# Reshaping a nanobody against a PadR family regulator

The target is a bacterial transcriptional regulator of the PadR family. The site is largely helical, with adjoining loops, and mixes charged side chains with aromatic and aliphatic ones.

Target sequence: MSLEFILLGLLRRPASGYDLKKFFDEGIGYFWAAELSQIYPTLKRLEKRGWVRSRAAASKRGSGRRVYVTTPAGRRALREWLRGEPQFGDERFAYLAQVYFMDELKDLRQTIRFFGRMRDHFATKLDALRMLDRRWAEADPRYPDDLPTSELHLQLTLRKGLLSLEAHVLWCDEAIRRMGARLPGAKPRRPQPKRAS

Starting nanobody: DVQLVESGGGLVQPGGSLRLSCAASESLIFVPYMAWYRQGPGEQRELVAVISIFDSTYYADSVKGRFTISRDNAKNMVYLLMSNLRPEDTAVYYCNRGLLDPWGQGTQVTVSS

Here is the predicted structure of the unmutated complex.
Amino acid sequence: MSLEFILLGLLRRPASGYDLKKFFDEGIGYFWAAELSQIYPTLKRLEKRGWVRSRAAASKRGSGRRVYVTTPAGRRALREWLRGEPQFGDERFAYLAQVYFMDELKDLRQTIRFFGRMRDHFATKLDALRMLDRRWAEADPRYPDDLPTSELHLQLTLRKGLLSLEAHVLWCDEAIRRMGARLPGAKPRRPQPKRAS
Amino acid sequence: DVQLVESGGGLVQPGGSLRLSCAASESLIFVPYMAWYRQGPGEQRELVAVISIFDSTYYADSVKGRFTISRDNAKNMVYLLMSNLRPEDTAVYYCNRGLLDPWGQGTQVTVSS
């Protein structure tokens, strides 16, 4: 499972389940979504396999939290996974299924509003990644072409995210335009210039 | 938003050392990078050091070999260890996640004989 190996990578430094949740909610973790309800059972499985270990961390608030770290065995497992073929997975995009069957509503205006909501979602994510990209470029004179190898790999995923989200926003804008042109009272699409009467 | 508070500045003789601290209001473990900047009298703010999420570091040429940036994720702290200080290192020092974030009060470092 991809989540297991993502956690092994992140836990090369000690972190709590809450720290991991923040990674998935914020910043560069956008490419993989995970909730605490997925994270903690996965950590338990990794600990049972001996791939992570944990300890209670001292807390002034009285309630300790568990801090996890990847073991040498877990790092070996991570390296084997990285040597494997690219994993495309069985990722399912529920929003594409919704679009695919949207004619069941028999109301193109509902489809347009749905695309508007998707566009807003993708645009918000894109703005966050663009801010990260800009801040990094302003702060680090090595960005992006002279980054050390470890940061290069991270930047490659940021670059892919930027390109992908830009394409998603463009897709939504194009779809909304095309559907809008089909509504009653819409202005006719611009014909090719050579159309004679 | 993360609040960042600088401390550890002071008056020091040339050749001396100081350790600056940057306390964050929330976890820094997965923040993509943190940086120290400084601003001398009548000067523009300049980058001093950067530490990435993978602990790789970058230093301005003027401080290479003398300054060390580090962090302690358990304490939500970023540090700047300054050694072999010179009068030209006199400045207000700031930590930040980038130039677009609000700047804190900073911490004054004064190097004088």

Numbering runs sequentially along each chain rather than following an antibody scheme. All structures and binding effects here come from computation, not measurement. Each variant is compared with the parent, the best design so far.

## F54W, Y58F and L100F

In the nanobody's CDR2, Phe54 rests on the target's Ser150, Glu151 and Leu154, and Tyr58 on its Pro141 and Arg142. Leu100 in CDR3 grazes target Arg135. What happens with new aromatics at all three positions?

The variant underperforms in silico. No reliable pose emerges, so the cause cannot be traced to one mutation.

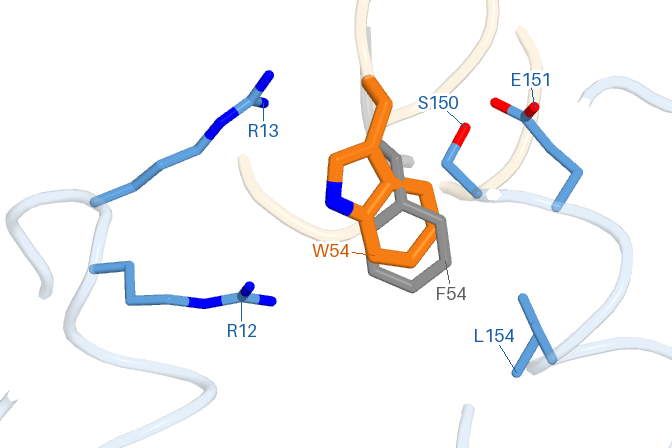
F54W near target Ser150, Glu151 and Leu154, with the old side chain gray, the new one orange and target residues blue. Each close-up shows one of several predicted models, with close polar atoms joined by dashes; the text follows the consensus of the predictions, so the two can differ.

## F30H

Phe30 in CDR1 lies against the target's Leu10, Ala15, Asp19, Leu20 and Phe23. How does a smaller, polar ring compare?

The modelled interaction is essentially unchanged. His30 sits against target Lys22, Phe23 and Glu26, hydrogen bonding to the glutamate. These new partners may offset the lost hydrophobic packing.

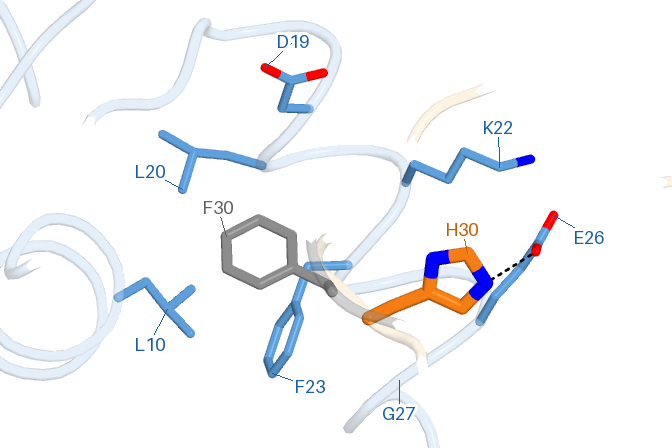
F30H near target Asp19, Lys22, Phe23 and Glu26.

## S56D, Y58L and L99M

Ser56 in CDR2 hydrogen bonds to target Glu151, Tyr58 covers target Pro141 and Arg142, and Leu99 in CDR3 brushes target Glu138. What do aspartate, leucine and methionine do here?

The modelled interaction gets much weaker, and the pose is uncertain. An aspartate could repel Glu151, though that effect cannot be separated from the other mutations.

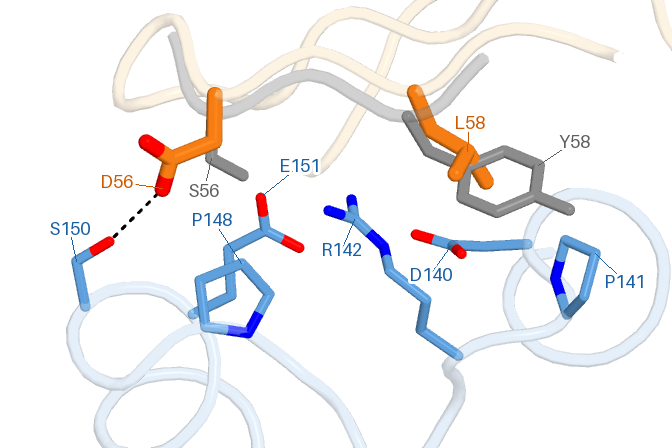
S56D and Y58L near target Pro141, Arg142 and Glu151.

## S56N, Y58R and L100M

Suppose Ser56 trades its hydroxyl, bonded to target Glu151, for an amide. Tyr58, on target Pro141 and Arg142, becomes arginine, and Leu100, at the edge of target Arg135, becomes methionine. Which way does the prediction move?

This combination underperforms in silico and gives no dependable pose. Placing an arginine beside Arg142 is one possible cost.

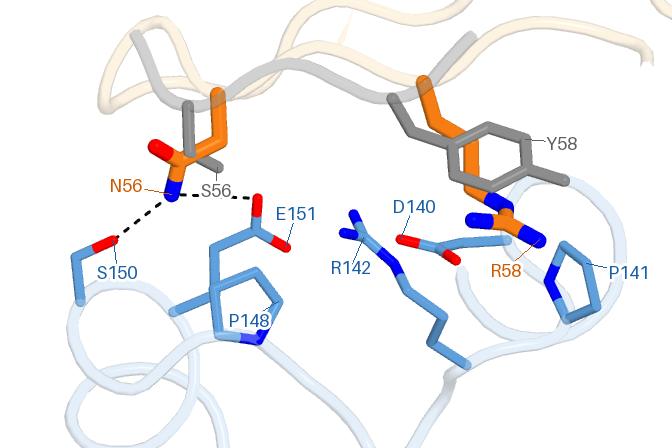
Y58R and S56N near target Pro141, Arg142 and Glu151.

## P32L

Pro32 in CDR1 makes only glancing contact with target Leu132. What follows when leucine replaces it?

The variant outperforms in silico and becomes the parent. Leu32 packs against target Trp136. Nearby, the nanobody's Tyr33 gains a hydrogen bond to Trp136 and packing on target Asp140, while its Ser56 gains a hydrogen bond to target Arg142. Leucine probably reaches a hydrophobic surface that proline could not, and may let the loop settle differently.

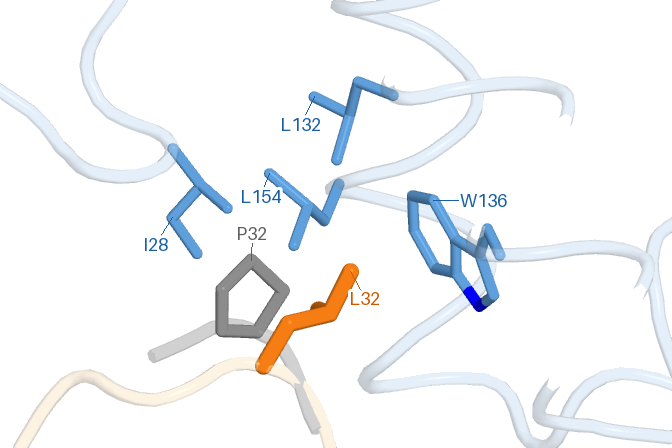
P32L near target Leu132, Trp136 and Leu154.

## I29L, S56V and G98H

Ile29 in CDR1 touches the target's Arg13 and Asp19. Ser56 now bonds to its Arg142 and Glu151 and leans on its Pro148, while Gly98 in CDR3 skims its Arg135 and Ala139. How do these three mutations fare?

They underperform heavily in silico, leaving no trustworthy pose. Valine cannot make serine's side-chain hydrogen bonds and histidine needs far more room than glycine, so either might contribute.

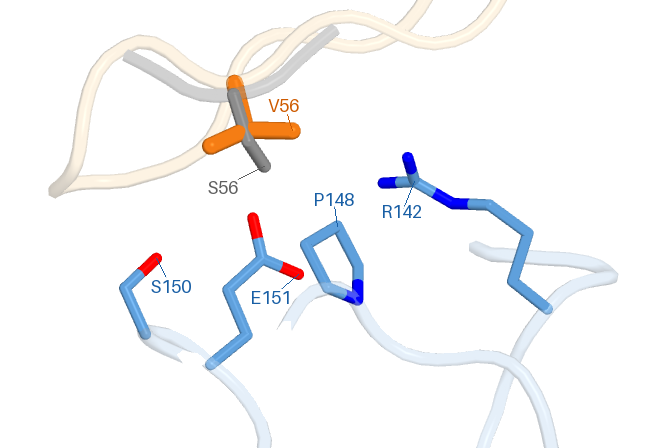
S56V near target Arg142, Pro148 and Glu151.

## E26W, Y33S and Y58A

The nanobody's Glu26, in CDR1, forms a salt bridge with target Lys22. Tyr33 packs on target Trp136, Ala139 and Asp140, bonding to the tryptophan and aspartate, and Tyr58 rests on target Pro141 and Arg142. What comes of adding one ring and removing two?

The modelled interaction gets far weaker, with no settled pose. Losing the salt bridge or the Tyr58 ring could matter, but no mutation is isolated.

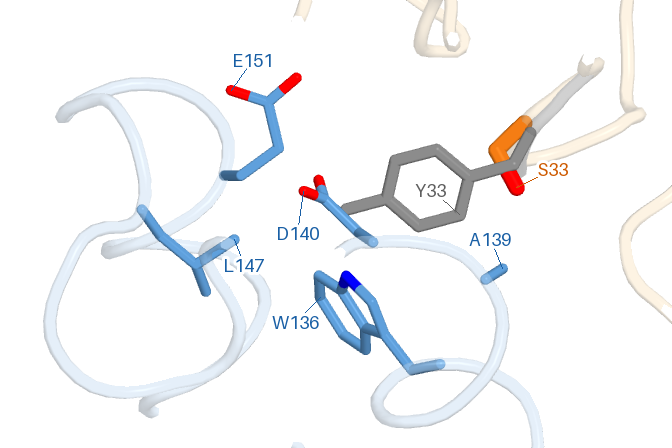
Y33S, laid onto the parent's pose, near target Trp136, Ala139 and Asp140.

## Y33F

Tyr33 hydrogen bonds to target Trp136 and Asp140, and phenylalanine lacks its hydroxyl. How much does that group matter?

In silico, the variant is about level with the parent. Phe33 packs on target Arg135, Trp136 and Ala139 without those bonds. The nanobody's Leu32 gains target Leu132, while its Glu26 approaches the target's like-charged Glu26. The hydroxyl appears dispensable.

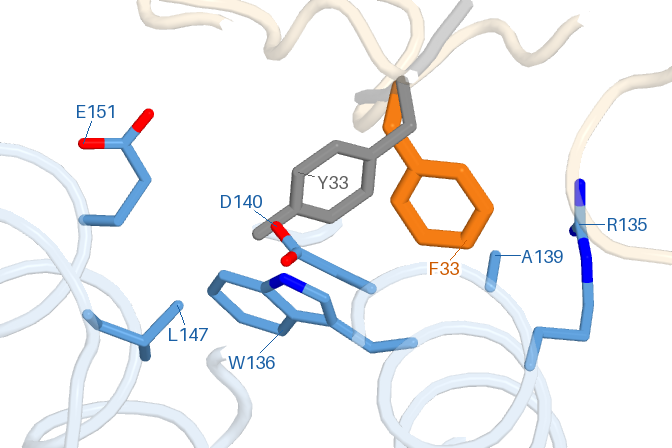
Y33F near target Arg135, Trp136, Ala139 and Asp140.

## F54P

Phe54 lies across target Ser150, Glu151 and Leu154. What does proline make of this spot?

The modelled interaction gets much weaker from this mutation alone, and no convincing pose remains. Proline removes the aromatic surface and constrains the backbone, and either could disrupt CDR2.

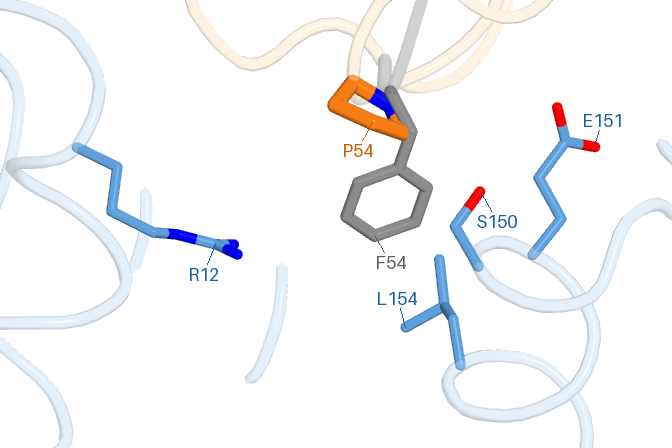
F54P near target Ser150, Glu151 and Leu154.

## I29V, F30Y and Y33A

All three positions belong to CDR1. Ile29 touches target Arg13 and Asp19, Phe30 the patch around target Leu20 and Phe23, and Tyr33 target Trp136, Ala139 and Asp140. What if two shrink and one gains a hydroxyl?

The modelled interaction gets stronger, and all three mutations are carried forward. Val29 meets target Asp19 and Phe23, Tyr30 lies on target Lys22, Phe23 and Glu26, and Ala33 hardly reaches its old partners. Elsewhere, the nanobody's Leu32 gains target Leu154, its Val50 gains target Asp140, and its Tyr37 bonds to the backbone of target Glu138. A smaller residue 33 may let its neighbours approach, though the credit belongs to the set.

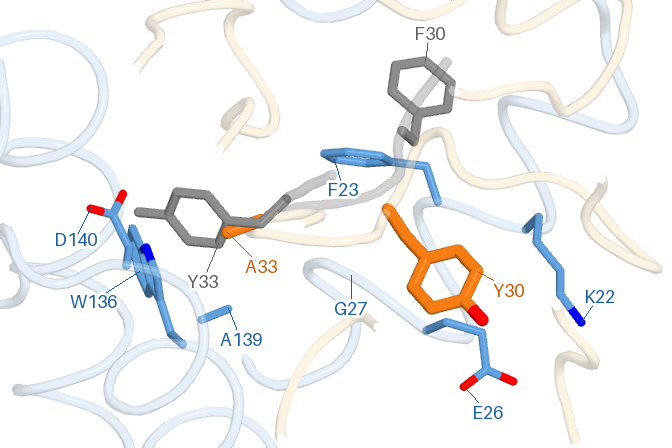
F30Y and Y33A near target Lys22, Phe23, Glu26, Trp136 and Asp140.

## L99T

Leu99 now packs against target Glu138. How does a shorter side chain with a hydroxyl compare?

Threonine outperforms leucine in silico, giving a new parent. Thr99 hydrogen bonds to Glu138, and the nanobody's Leu100 now packs on that residue. A hydroxyl likely suits the carboxylate better than a hydrocarbon does. The gain comes although the nanobody loses its Tyr37 bond, its Tyr30 leaves target Phe23, and its Ile53 leaves target Leu154.

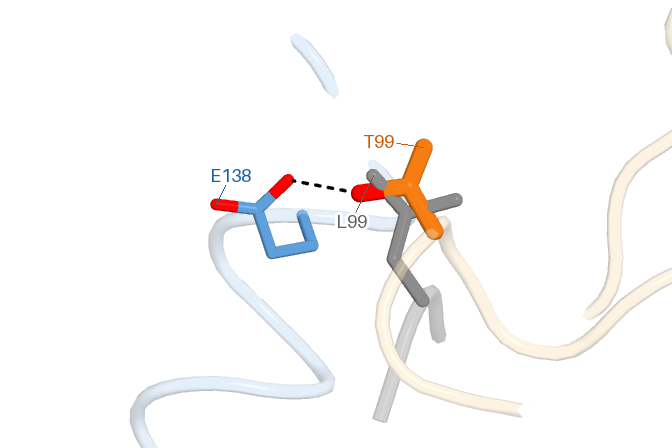
L99T beside target Glu138.

## A33I, V50T and T57Y

Ala33 sits just off target Trp136, Ala139 and Asp140. In CDR2, Val50 packs on target Asp140 and the Thr57 backbone bonds to target Arg142. What is the effect of mutating all three?

The variant underperforms by a wide margin in silico. Ile33 packs on target Ala139, Thr50 bonds to that residue's backbone, and Tyr57 keeps the backbone bond. The nanobody's Tyr30 regains target Phe23, but its Val29 loses that contact and its Leu100 leaves target Glu138. These shifts do not readily explain so large a drop.

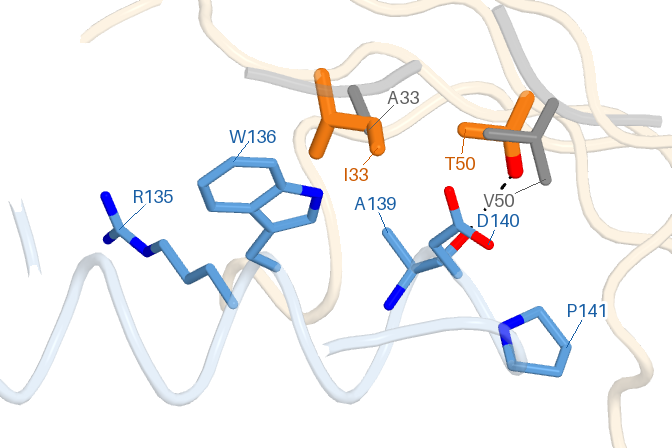
A33I and V50T near target Trp136, Ala139 and Asp140.

## Y58Q

Tyr58 still spans target Pro141 and Arg142. How does glutamine do in its place?

The modelled interaction gets weaker. Gln58 keeps Arg142 but loses Pro141, although the nanobody's Tyr30 regains target Phe23. Aromatic rings stack well on proline, which is probably what glutamine cannot replace.

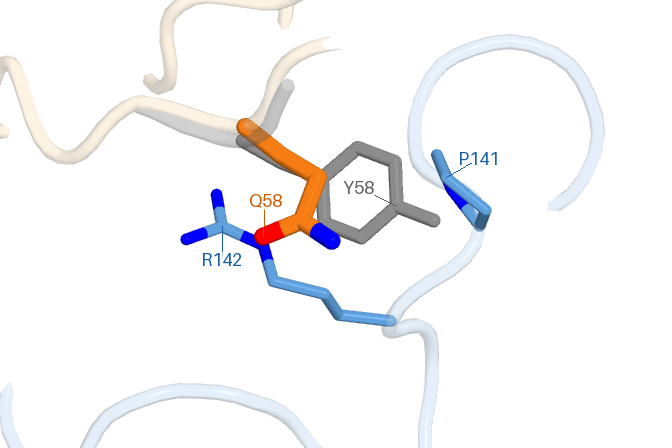
Y58Q near target Pro141 and Arg142.

## L32I, F54I and L100K

Leu32 touches the target's Leu132, Trp136 and Leu154, and Phe54 its Ser150, Glu151 and Leu154. Leu100 lies along its Arg134, Arg135 and Glu138. Where do two isoleucines and a lysine lead?

In silico, this variant underperforms severely. Neither isoleucine reaches Leu154, and Lys100 only grazes Glu138. The nanobody's Thr99 adds a backbone bond to Glu138, but its Val29 leaves target Phe23 and its Ser56 loses target Arg142. Uncovering Leu154 and bringing lysine near two arginines are both plausible costs.

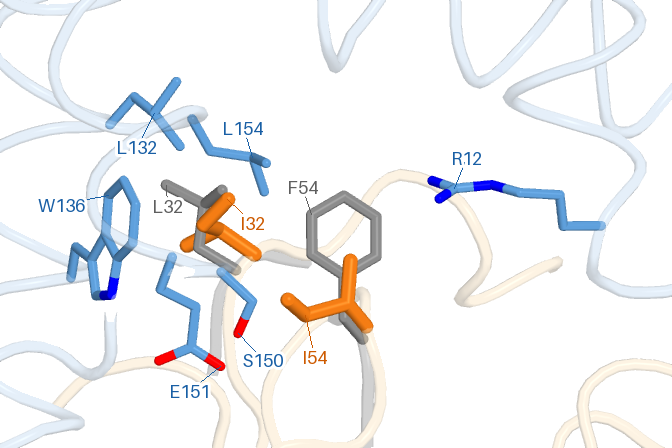
F54I and L32I near target Leu132, Trp136, Glu151 and Leu154.

## S56T, L100E and D101E

Ser56 bonds to target Arg142 and Glu151. In CDR3, Leu100 packs on target Arg134, Arg135 and Glu138, and Asp101 forms a salt bridge with Arg135. What changes with a threonine and two glutamates?

The modelled interaction holds roughly steady, and the parent stays. Thr56 keeps both bonds and adds packing on target Pro148 and Glu151, while Glu101 keeps the salt bridge. Glu100 makes a backbone bond to Glu138 but brings like charges together. The nanobody's Thr99 loses its bond, and its Lys75 gains a backbone bond to target Lys60. Gains and losses may cancel.

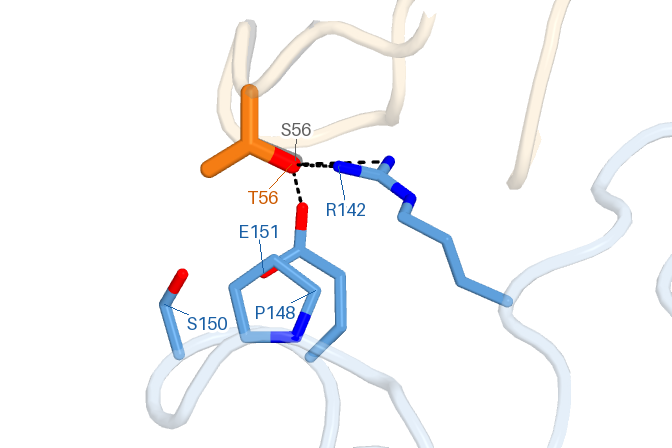
S56T near target Arg142, Pro148 and Glu151.

## R97I

Arg97 in CDR3 sits close to the target's like-charged Arg135. What happens when it becomes isoleucine?

The variant underperforms in silico. Ile97 scarcely touches target Arg135 and Ala139, and the nanobody's Leu100 loses Arg135. Its Tyr37 and Thr99 gain contacts with target Glu138, and its Val50 with target Ala139. The contacts give no clear explanation, though Arg97 may help shape CDR3.

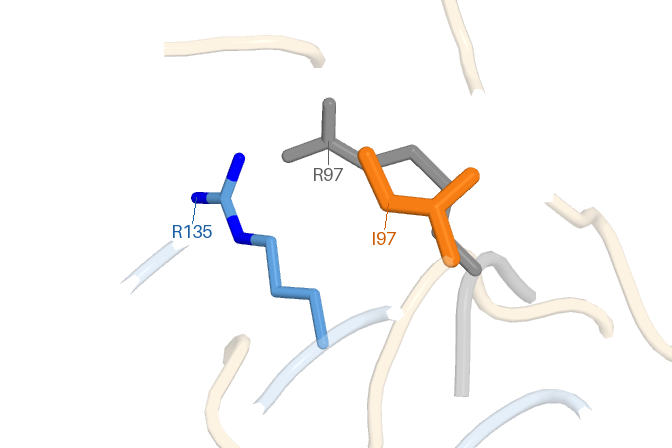
R97I beside target Arg135.

## What the target asks of a binder

The best design carries I29V, F30Y, P32L, Y33A and L99T. It far outperforms the starting nanobody in silico, with moderate confidence in the predicted interface.

Final nanobody: DVQLVESGGGLVQPGGSLRLSCAASESLVYVLAMAWYRQGPGEQRELVAVISIFDSTYYADSVKGRFTISRDNAKNMVYLLMSNLRPEDTAVYYCNRGTLDPWGQGTQVTVSS

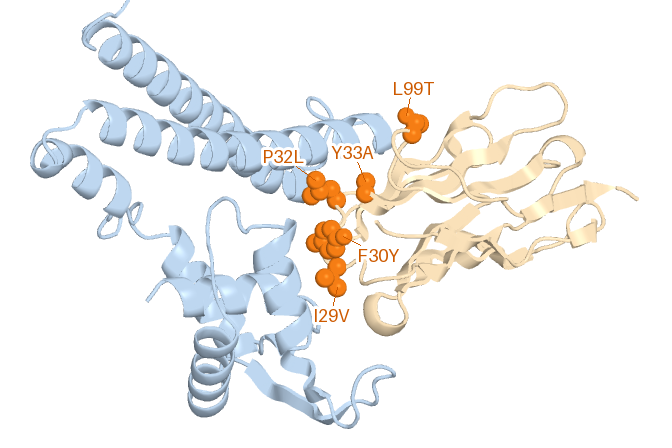
The final complex, with the target pale blue, the nanobody pale orange and side chains that differ from the start as orange spheres.

The predictions favor leucine at nanobody position 32 and phenylalanine at 54, covering the target's Leu132, Trp136 and Leu154 between them, and tyrosine at 58 over its Pro141. Small hydroxyl-bearing side chains suit position 56, facing target Arg142 and Glu151, and position 99, facing target Glu138. The best model also keeps salt bridges from nanobody Glu26, Asp55 and Asp101 to target Lys22, Arg13 and Arg135, respectively.

Position 30 tolerates different rings, and 33 can be alanine, at least alongside Val29 and Tyr30. The predictions argue against proline at 54, glutamine at 58, and replacing Arg97 with isoleucine simply to remove an apparent charge clash.